The starting design was a 70-residue minibinder that lay with two helices against its target, a nuclear transport factor 2 family protein from an unclassified Novosphingobium.

Target sequence: MSDAGALQELIDKAAVSDVVYSYATAVDTRDWNLFRSLFIDPLLLDFSTFHPSLKREISVYELLDITRKLSAFDSTQHLMGNHRHTIDGDRATCISYLHAGHFMTRDGKQYAAFLCGYYTYELQRRPDGWKIDSYGLNVTAEYGDLQVMEWAGLR

Starting binder sequence: MSREDRSPAADEAGRSLFEDILRRARELAELEAASDGSPESEAEIRRRALRLRWLIFLLFLFGFDDFLDQ

The two are predicted to dock like this:
């Protein structure tokens, strides 16, 4: 690999990771304009790691509705890390590990539930940057005050 | 998306998921009934319960929850 090719690969990996970090920032700050900007419309929602039938095309608007429901807490914090990339021309993948906190206060007491897992992203290069055209979540553990999920209407 | 709006292929996919959920629920109940209370048995029960809860959540998310009315 040439020095220019190696530099481009590093730039591409950093840019792909920035899209993944922006997903977390968009959700945690409720910046839905930023959120929509990260995706190709429509995109593939791919939860096939849970079951082969859980893979379907989805509009960005429908995804936004889903994400708002999943974000119906007083606050959230998504830590995205341990990134593993592939870069192949105008295509990329990123596996991003996740630790997410979900917080609510009820009757003056704070409750917290945590989700562990990883996202798998597929991305394509566009003139205005890398964009997500497929993603899904695989959950490996949950802990804490899991009733928070029911209170947020995520039953 | 309701059952009325789904293609036959999507309907079969939802049915496959629903049948898998029922099978896993039965297997989990059997494991719980046969549990000796060991840490290994309880850990396995928790892992299966987590997976099952997520499959049920995803059944709703993907719009296949109409199968629950059967």
């Amino acid at each position: 690999m040439s020095d220019a090719g190696a530099l481009q690969e590093l730039i591409d990996k950093a840019a792909v990771s920035d899209v993944v970090y922006s997903y977390a920032t968009a959700v945690d700050t409720r910046d839905w304009n930023l959120f929509r900007s990260l995706f190709i419309d429509p995109l593939l929602l791919d939860f096939s790691t849970f079951h082969p039938s859980l893979k379907r095309e989805i509009s960005v608007y429908e995804l936004l509705d889903i994400t708002r429901k999943l974000s119906a807490f007083d606050s959230t914090q998504h830590l995205m890390g341990n990134h593993r990339h592939t870069i192949d021309g105008d295509r990329a993948t990123c596996i991003s590990y996740l630790h997410a906190g979900h917080f609510m206060t009820r009757d003056g007491k704070q409750y917290a539930a945590f989700l562990c897992g990883y996202y798998t992203y597929e991305l394509q290069r566009r003139p205005d940057g890398w964009k997500i055209d497929s993603y899904g979540l695989n959950v490996t553990a949950e802990y804490g005050d899991l009733q928070v999920m029911e209170w947020a209407g995520l039953r | 998306m309701s059952r009325e709006d789904r293609s036959p292929a999507a309907d079969e996919a939802g049915r496959s998921l629903f049948e898998d959920i029922l099978r896993r629920a039965r297997e989990l109940a059997e494991l719980e009934a046969a549990s000796d209370g060991s840490p290994e048995s309880e850990a396995e029960i928790r892992r299966r319960a987590l997976r099952l809860r997520w499959l049920i959540f995803l059944l709703f998310l993907f719009g296949f929850d109409d199968f629950l009315d059967q």

Helix 2 of the binder supplied most of the interface. Its W54, F57, L58, L61 and F62 covered a largely hydrophobic target surface that included F47, F50, L54, I66, L70 and L115, while its R53 formed a salt bridge with target E142. From helix 1, A13, L17 and D20 met the target loop carrying H51, S53 and L54. All structures and binding outcomes described here were computed, not measured.

## Step 1: Positions 18 and 20

Together, F18->Y and D20->S left predicted binding about the same, and the starting sequence remained the working design. Neither aromatic residue at position 18 made steady contact with the target. D20 had rested against target H51, which the shorter serine only grazed, suggesting that the carboxylate was not essential.

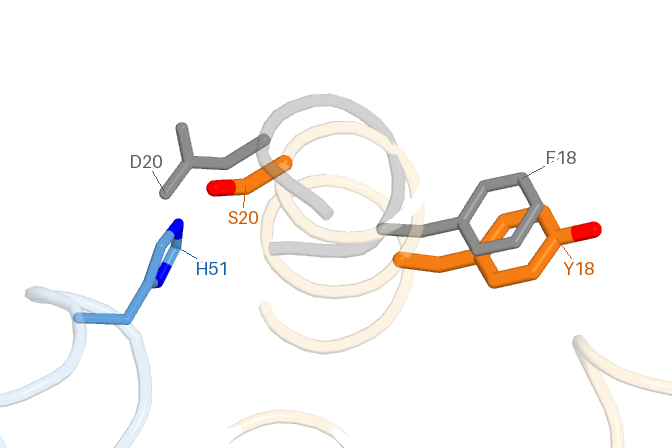
Binder mutations D20->S and F18->Y with target H51; in the close-ups, old side chains are gray, new ones orange and target residues blue. Only one of the repeated predictions is pictured each time, with dashes for its possible hydrogen bonds; the text follows the consensus of the predictions, so the two can differ.

## Step 2: Positions 20 and 55

The pair D20->W and L55->E was predicted to impair binding and was dropped. The new residues kept the old partners, target H51 and F50 respectively, but binder A13 lost its packing against target S53. The bulky tryptophan may have disturbed helix 1, or the charged glutamate may have suited a phenyl ring less well than leucine did.

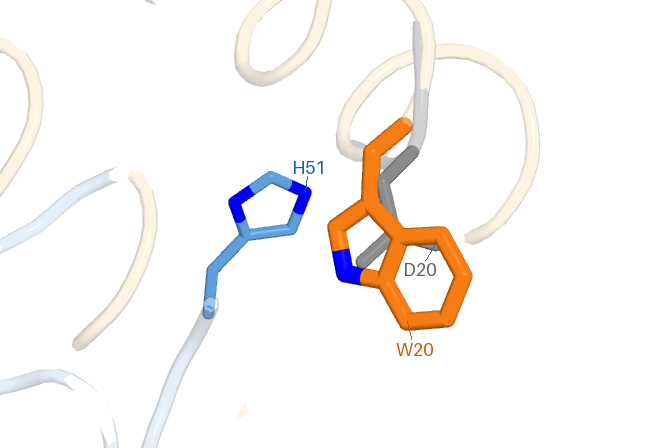
Binder mutation D20->W with target H51.

## Step 3: Position 17

With L17->S, the binder was predicted to bind worse, so leucine stayed. L17 had lain against target H51 and L54, and the serine variant could not be placed on the target with confidence. A small polar group probably could not replace the nonpolar surface that leucine offered this loop.

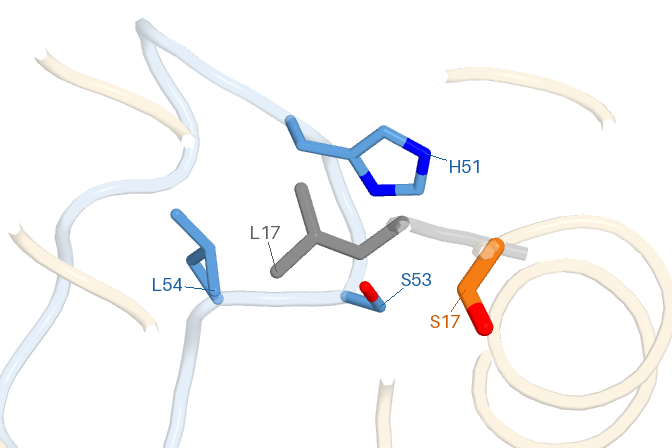
Binder mutation L17->S with target H51, S53 and L54.

## Step 4: Position 58

L58->Y came out behind in the prediction and was discarded. Leucine had nestled among target F47, F50 and L54, whereas tyrosine yielded no reliable model of the complex. Its rigid ring and polar hydroxyl may have fitted poorly in this hydrophobic cluster.

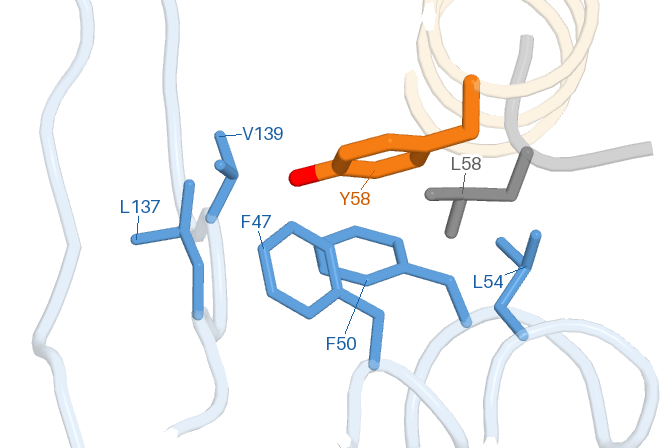
Binder mutation L58->Y with target F47, F50, L54, L137 and V139.

## Step 5: Position 58

L58->A was predicted to diminish binding and was not kept. Alanine lost contact with target F47 and F50 and only just reached target L54. Read alongside the tyrosine result, this suggested that the site needed filling, but by a side chain of suitable shape.

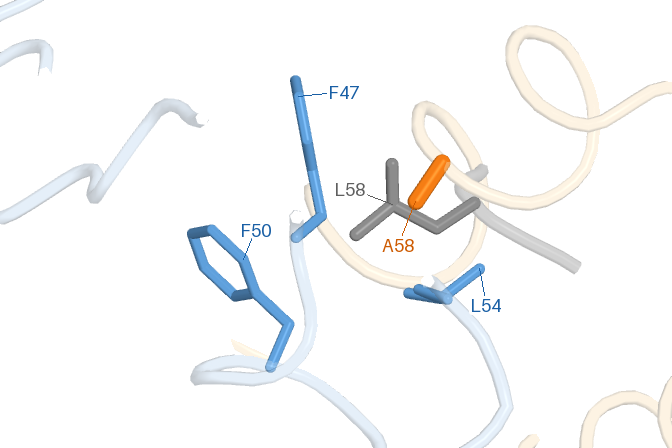
Binder mutation L58->A with target F47, F50 and L54.

## Step 6: Positions 51 and 54

Combining R51->Y with W54->Y was predicted to impair binding severely, and both were rejected. R51 had leaned on target F50, while W54 had spanned target F50, L115, V139 and E142 and hydrogen-bonded to that glutamate. The double mutant had no dependable binding position. Losing the broad indole ring was a plausible cause, although the two mutations could not be separated.

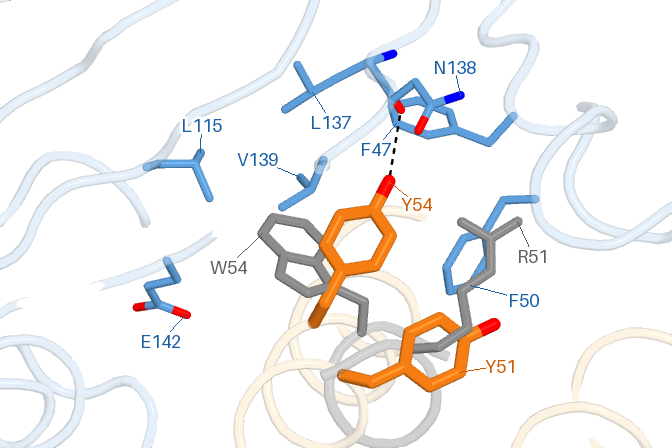
Binder mutations W54->Y and R51->Y with target residues including F50, L115, V139 and E142.

## Step 7: Position 17

The L17->Q variant was predicted to bind worse and was set aside. Glutamine gave up leucine's packing on target H51 and L54 to touch and hydrogen-bond with target S53. The binder shifted, gaining hydrogen bonds from D20 to target H51 and from R24 to the backbone of target F50. Meanwhile, binder A13 left target S53, and binder L55 left target F50. The new polar contacts apparently did not repay the lost packing.

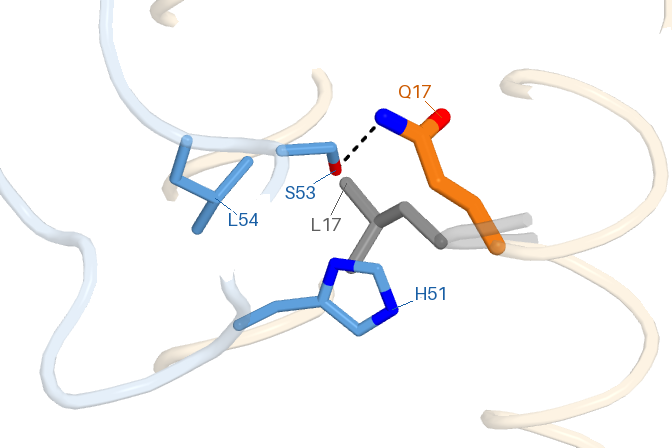
Binder mutation L17->Q with target H51, S53 and L54.

## Step 8: Position 61

L61->F was predicted to diminish binding, leaving the working design unchanged. Phenylalanine kept leucine's contact with target I66 and added target L70, while binder F60 reached target G153. These gains did not explain the result, though the larger ring may have been awkward to accommodate.

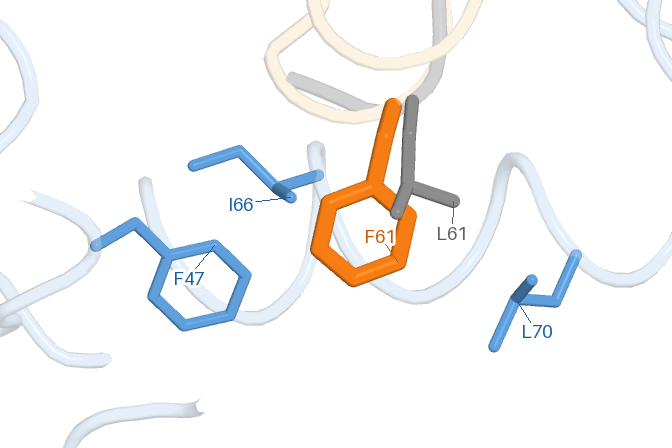
Binder mutation L61->F with target F47, I66 and L70, the old binder overlaid on the new pose.

## Step 9: Positions 50 and 60

L50->M together with F60->W was predicted to improve binding, and the double mutant became the working design. Leucine had touched only target E142, but the longer, flexible methionine extended along target Y143, G144 and L146 as well. F60 had lacked a steady partner, whereas W60 lay against target K69, G153 and R155 and hydrogen-bonded to K69 through its own backbone. Binder F57 also gained target M149. Both mutations broadened the interface, so either or both could have been responsible.

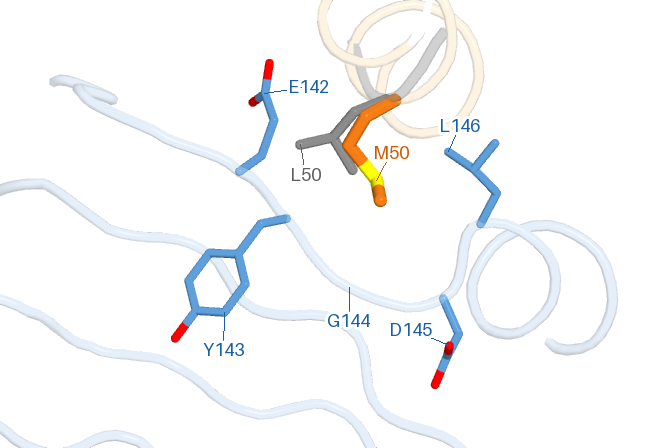
Binder mutation L50->M with target E142, Y143, G144, D145 and L146, the old binder overlaid on the new pose.

## Step 10: Positions 16, 47 and 57

The combination of S16->A, R47->Q and F57->M came out behind in the prediction and was dropped. Position 16 remained at the fringe of the interface, and position 47 had no steady contact before or after. F57 had covered target L70, F73, M149 and A152, of which methionine retained only M149. Binder M50 also lost target Y143 and G144, and binder R51 lost its salt bridge to target E142. These losses seemed to outweigh new hydrogen bonds from binder D20 and W54, but could not be assigned to one mutation.

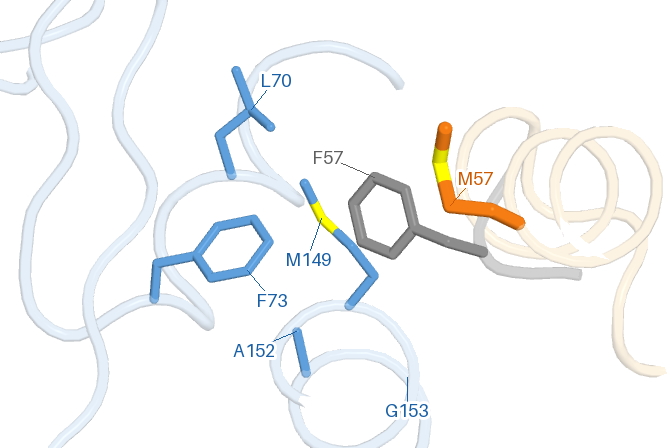
Binder mutation F57->M with target L70, F73, M149, A152 and G153.

## Step 11: Position 10

A10->L was predicted to boost binding and was carried forward. Alanine had made no lasting contact, while leucine reached from helix 1 to target R56. Arginine has a hydrocarbon stretch beneath its charged tip, which likely gave leucine a useful surface at the edge of the interface.

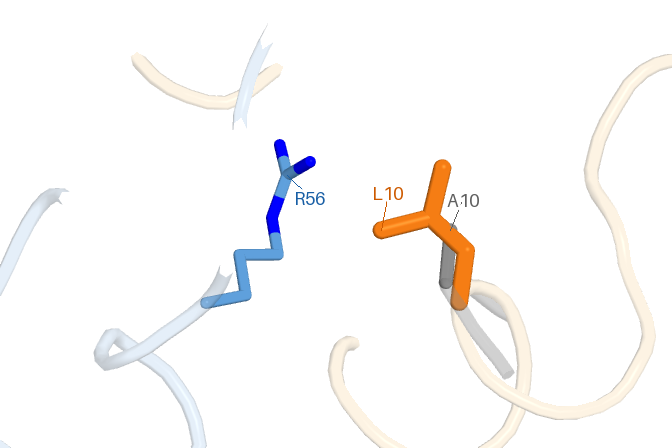
Binder mutation A10->L with target R56.

## Step 12: Positions 10, 57 and 58

With L10->N, F57->D and L58->I, the binder was predicted to bind far worse, and none was retained. Asparagine scarcely reached target R56. Aspartate abandoned the phenylalanine's patch around target L70, F73 and M149, forming a salt bridge with target R155 but also approaching the like charge of target E142. Isoleucine kept target F50 and L54 and added F47. The binder shifted, and its M50 lost target Y143, G144 and L146. Putting a charge at a hydrophobic site was a likely, though unisolated, cause.

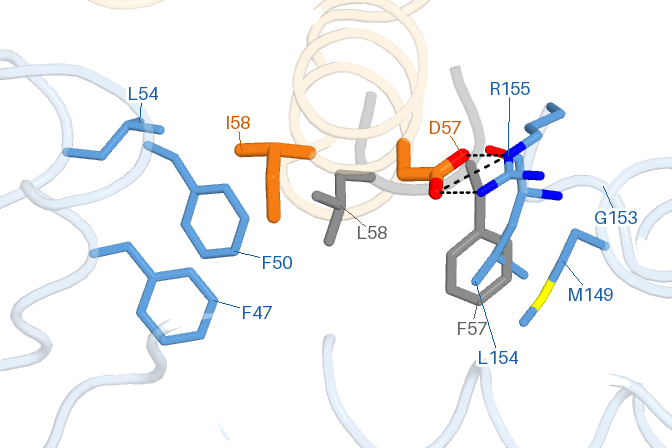
Binder mutations F57->D and L58->I with target residues including F47, F50, L54, M149 and R155.

## Step 13: Positions 57, 58 and 61

With F57->M, L58->M and L61->A, the binder came out ahead in the prediction and became the working design. M57 held target L70, F73 and M149, though it gave up A152 and G153. M58 added target F47 and L70 to leucine's contacts with F50 and L54. A61 lay against target K69 and L70, without leucine's contact with I66 or its backbone hydrogen bond to K69.

The small alanine may have let the flexible methionines settle more closely. F57->M had also been part of the setback in step 10, so its value possibly depended on the accompanying mutations.

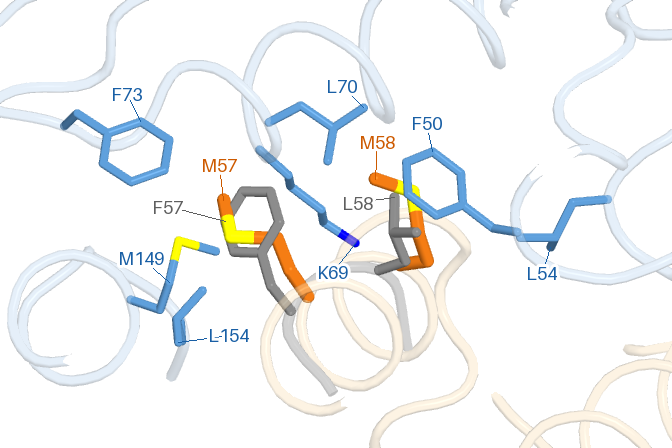
Binder mutations F57->M and L58->M with target residues including F50, L54, L70, F73 and M149.

## Step 14: Positions 57 and 60

M57->L and W60->Y made little difference to predicted binding, so the working design stood. Leucine preserved methionine's contacts with target L70, F73 and M149 and added A152. Tyrosine stayed against target K69, exchanging tryptophan's contact with target A72 and its hydrogen bond to K69 for packing and a hydrogen bond to the backbone of target G153. These positions appeared to tolerate a chemically similar pair.

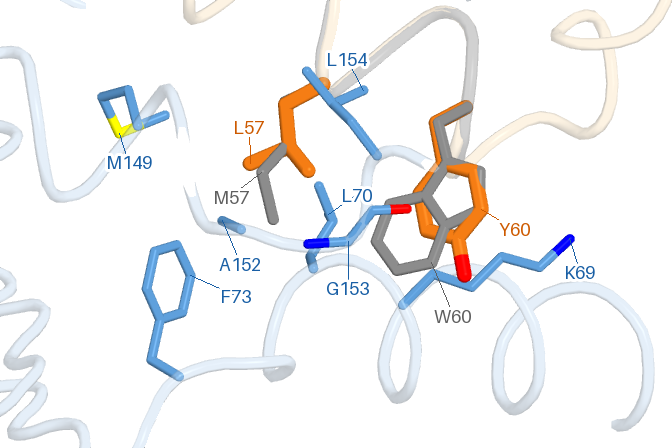
Binder mutations M57->L and W60->Y with target residues including K69, L70, F73, M149 and G153.

## Step 15: Position 54

W54->F was predicted to diminish binding sharply and was rejected. Tryptophan had bridged target F50, H102, L115, E142 and M149, whereas phenylalanine touched only target F47 and F50. The binder moved, and its L17, A49 and M50 each lost contacts. In keeping with step 6, a single aromatic ring seemed too small to anchor helix 2 here.

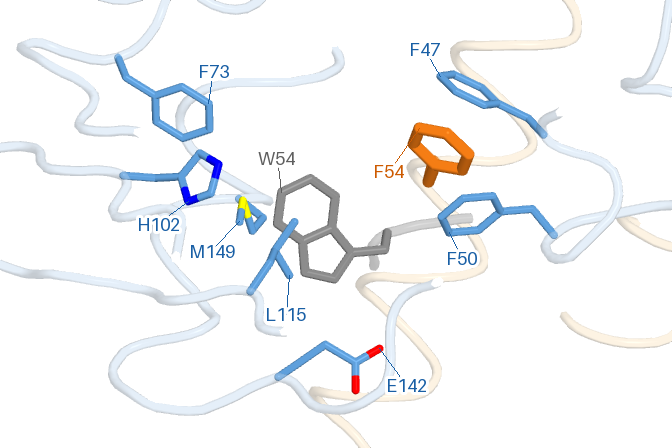
Binder mutation W54->F with target F47, F50, F73, H102, L115, E142 and M149.

## Step 16: Positions 13, 49 and 63

A13->E, A49->M and G63->D together came out far behind in the prediction and were discarded. Glutamate made fuller contact with target S53 than alanine had, but M49 lost alanine's contact with target L146, and D63 lost glycine's faint touch on target K69. Binder L10 also left target R56, and binder W60 lost its hydrogen bond to target K69. The contacts did not reveal which mutation caused so large a decline.

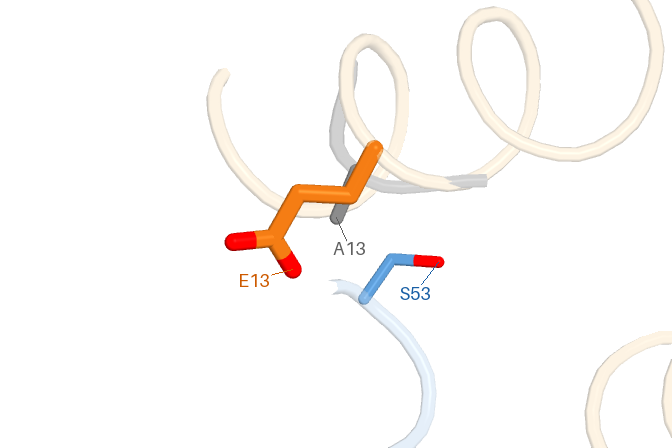
Binder mutation A13->E with target S53, the old binder overlaid on the new pose.

## Step 17: Position 53

R53->I was predicted to impair binding, so arginine was retained. Isoleucine still touched target M149 and E150 and added L146, but it could not form arginine's salt bridge with E150. Binder M57 and M58 both lost target L70, and M58 also lost target F47. Arginine probably suited this site because it offered both a nonpolar stem and a complementary charge.

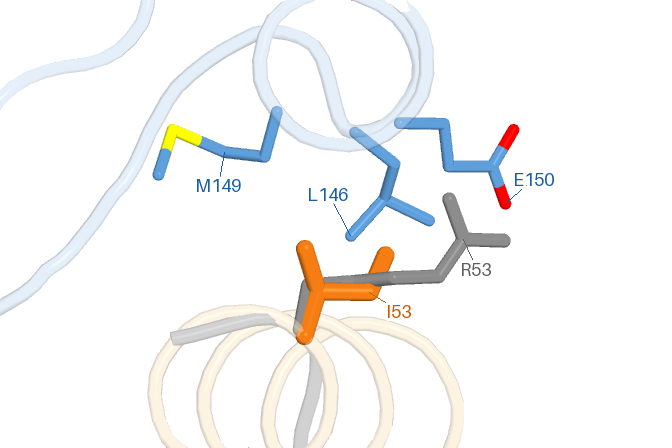
Binder mutation R53->I with target L146, M149 and E150.

## Step 18: Position 20

The D20->G variant was predicted to bind much worse and was dropped. Glycine lost aspartate's contact with target H51. Since serine had been tolerated in step 1 with very little contact, that loss alone seemed insufficient. Glycine's flexibility may also have unsettled helix 1.

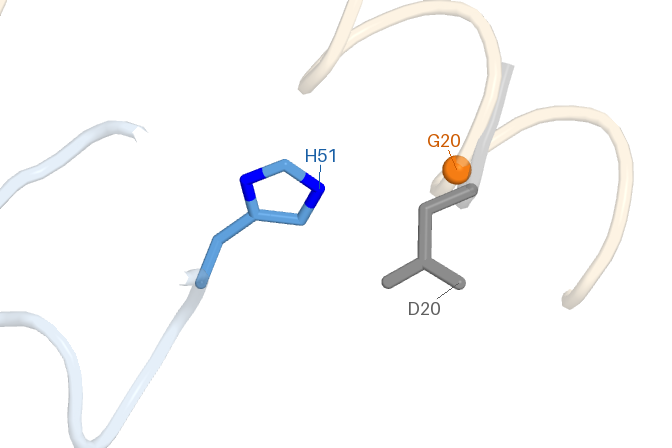
Binder mutation D20->G with target H51.

## Step 19: Position 61

Restoring leucine through A61->L was predicted to diminish binding, and alanine stayed. Leucine kept target K69 and regained the backbone hydrogen bond to it, but lost target L70. Binder M57 also lost target L70, and binder M58 lost target F47. This isolated mutation supported the idea that a small residue at position 61 let its neighbors pack more closely.

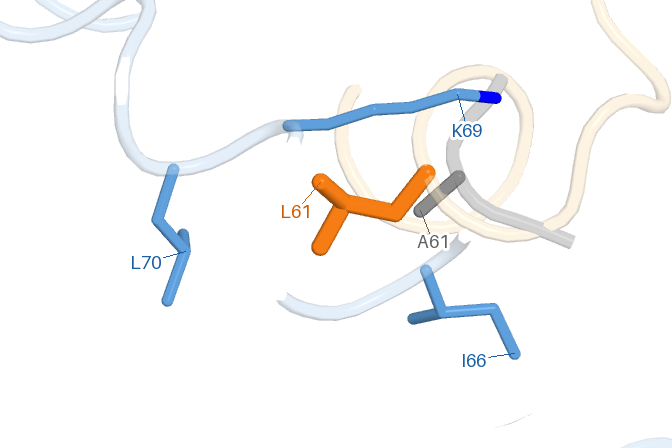
Binder mutation A61->L with target I66, K69 and L70.

## The final design and what the target wants

The best design was the one reached in step 13, carrying A10->L, L50->M, F57->M, L58->M, F60->W and L61->A. It had a confidently modelled interface and was predicted to bind far better than the starting design.

Final binder sequence: MSREDRSPALDEAGRSLFEDILRRARELAELEAASDGSPESEAEIRRRAMRLRWLIMMLWAFGFDDFLDQ

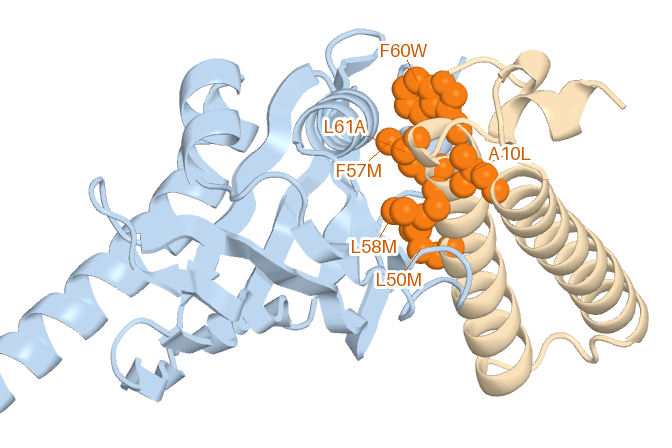
The final complex, with the target in pale blue, the binder in pale orange and side chains that differ from the start as orange spheres.

The predictions favored a hydrophobic face on binder helix 2, anchored by tryptophan at position 54 among target F50, H102, L115, E142 and M149. They favored methionine or leucine at positions 57 and 58, covering target F47, F50, L54, L70 and F73, with a small alanine at 61 beside them. Binder F62, never varied, completed this face. Around it, the preferred design placed methionine at 50 along target E142 to L146, a large aromatic at 60 against target K69, and arginines at 51 and 53 opposite target E142 and E150. On helix 1, the predictions favored leucine at 10 for target R56 and at 17 for target H51 and L54.

They disfavored a smaller ring at binder position 54, polar residues at 17, glycine at 20, alanine or tyrosine at 58, bulk at 61 and loss of the arginine at 53. Aspartate at 57 was also suspect, although it was tried only in combination. Throughout, new polar contacts did not appear to compensate for lost hydrophobic packing.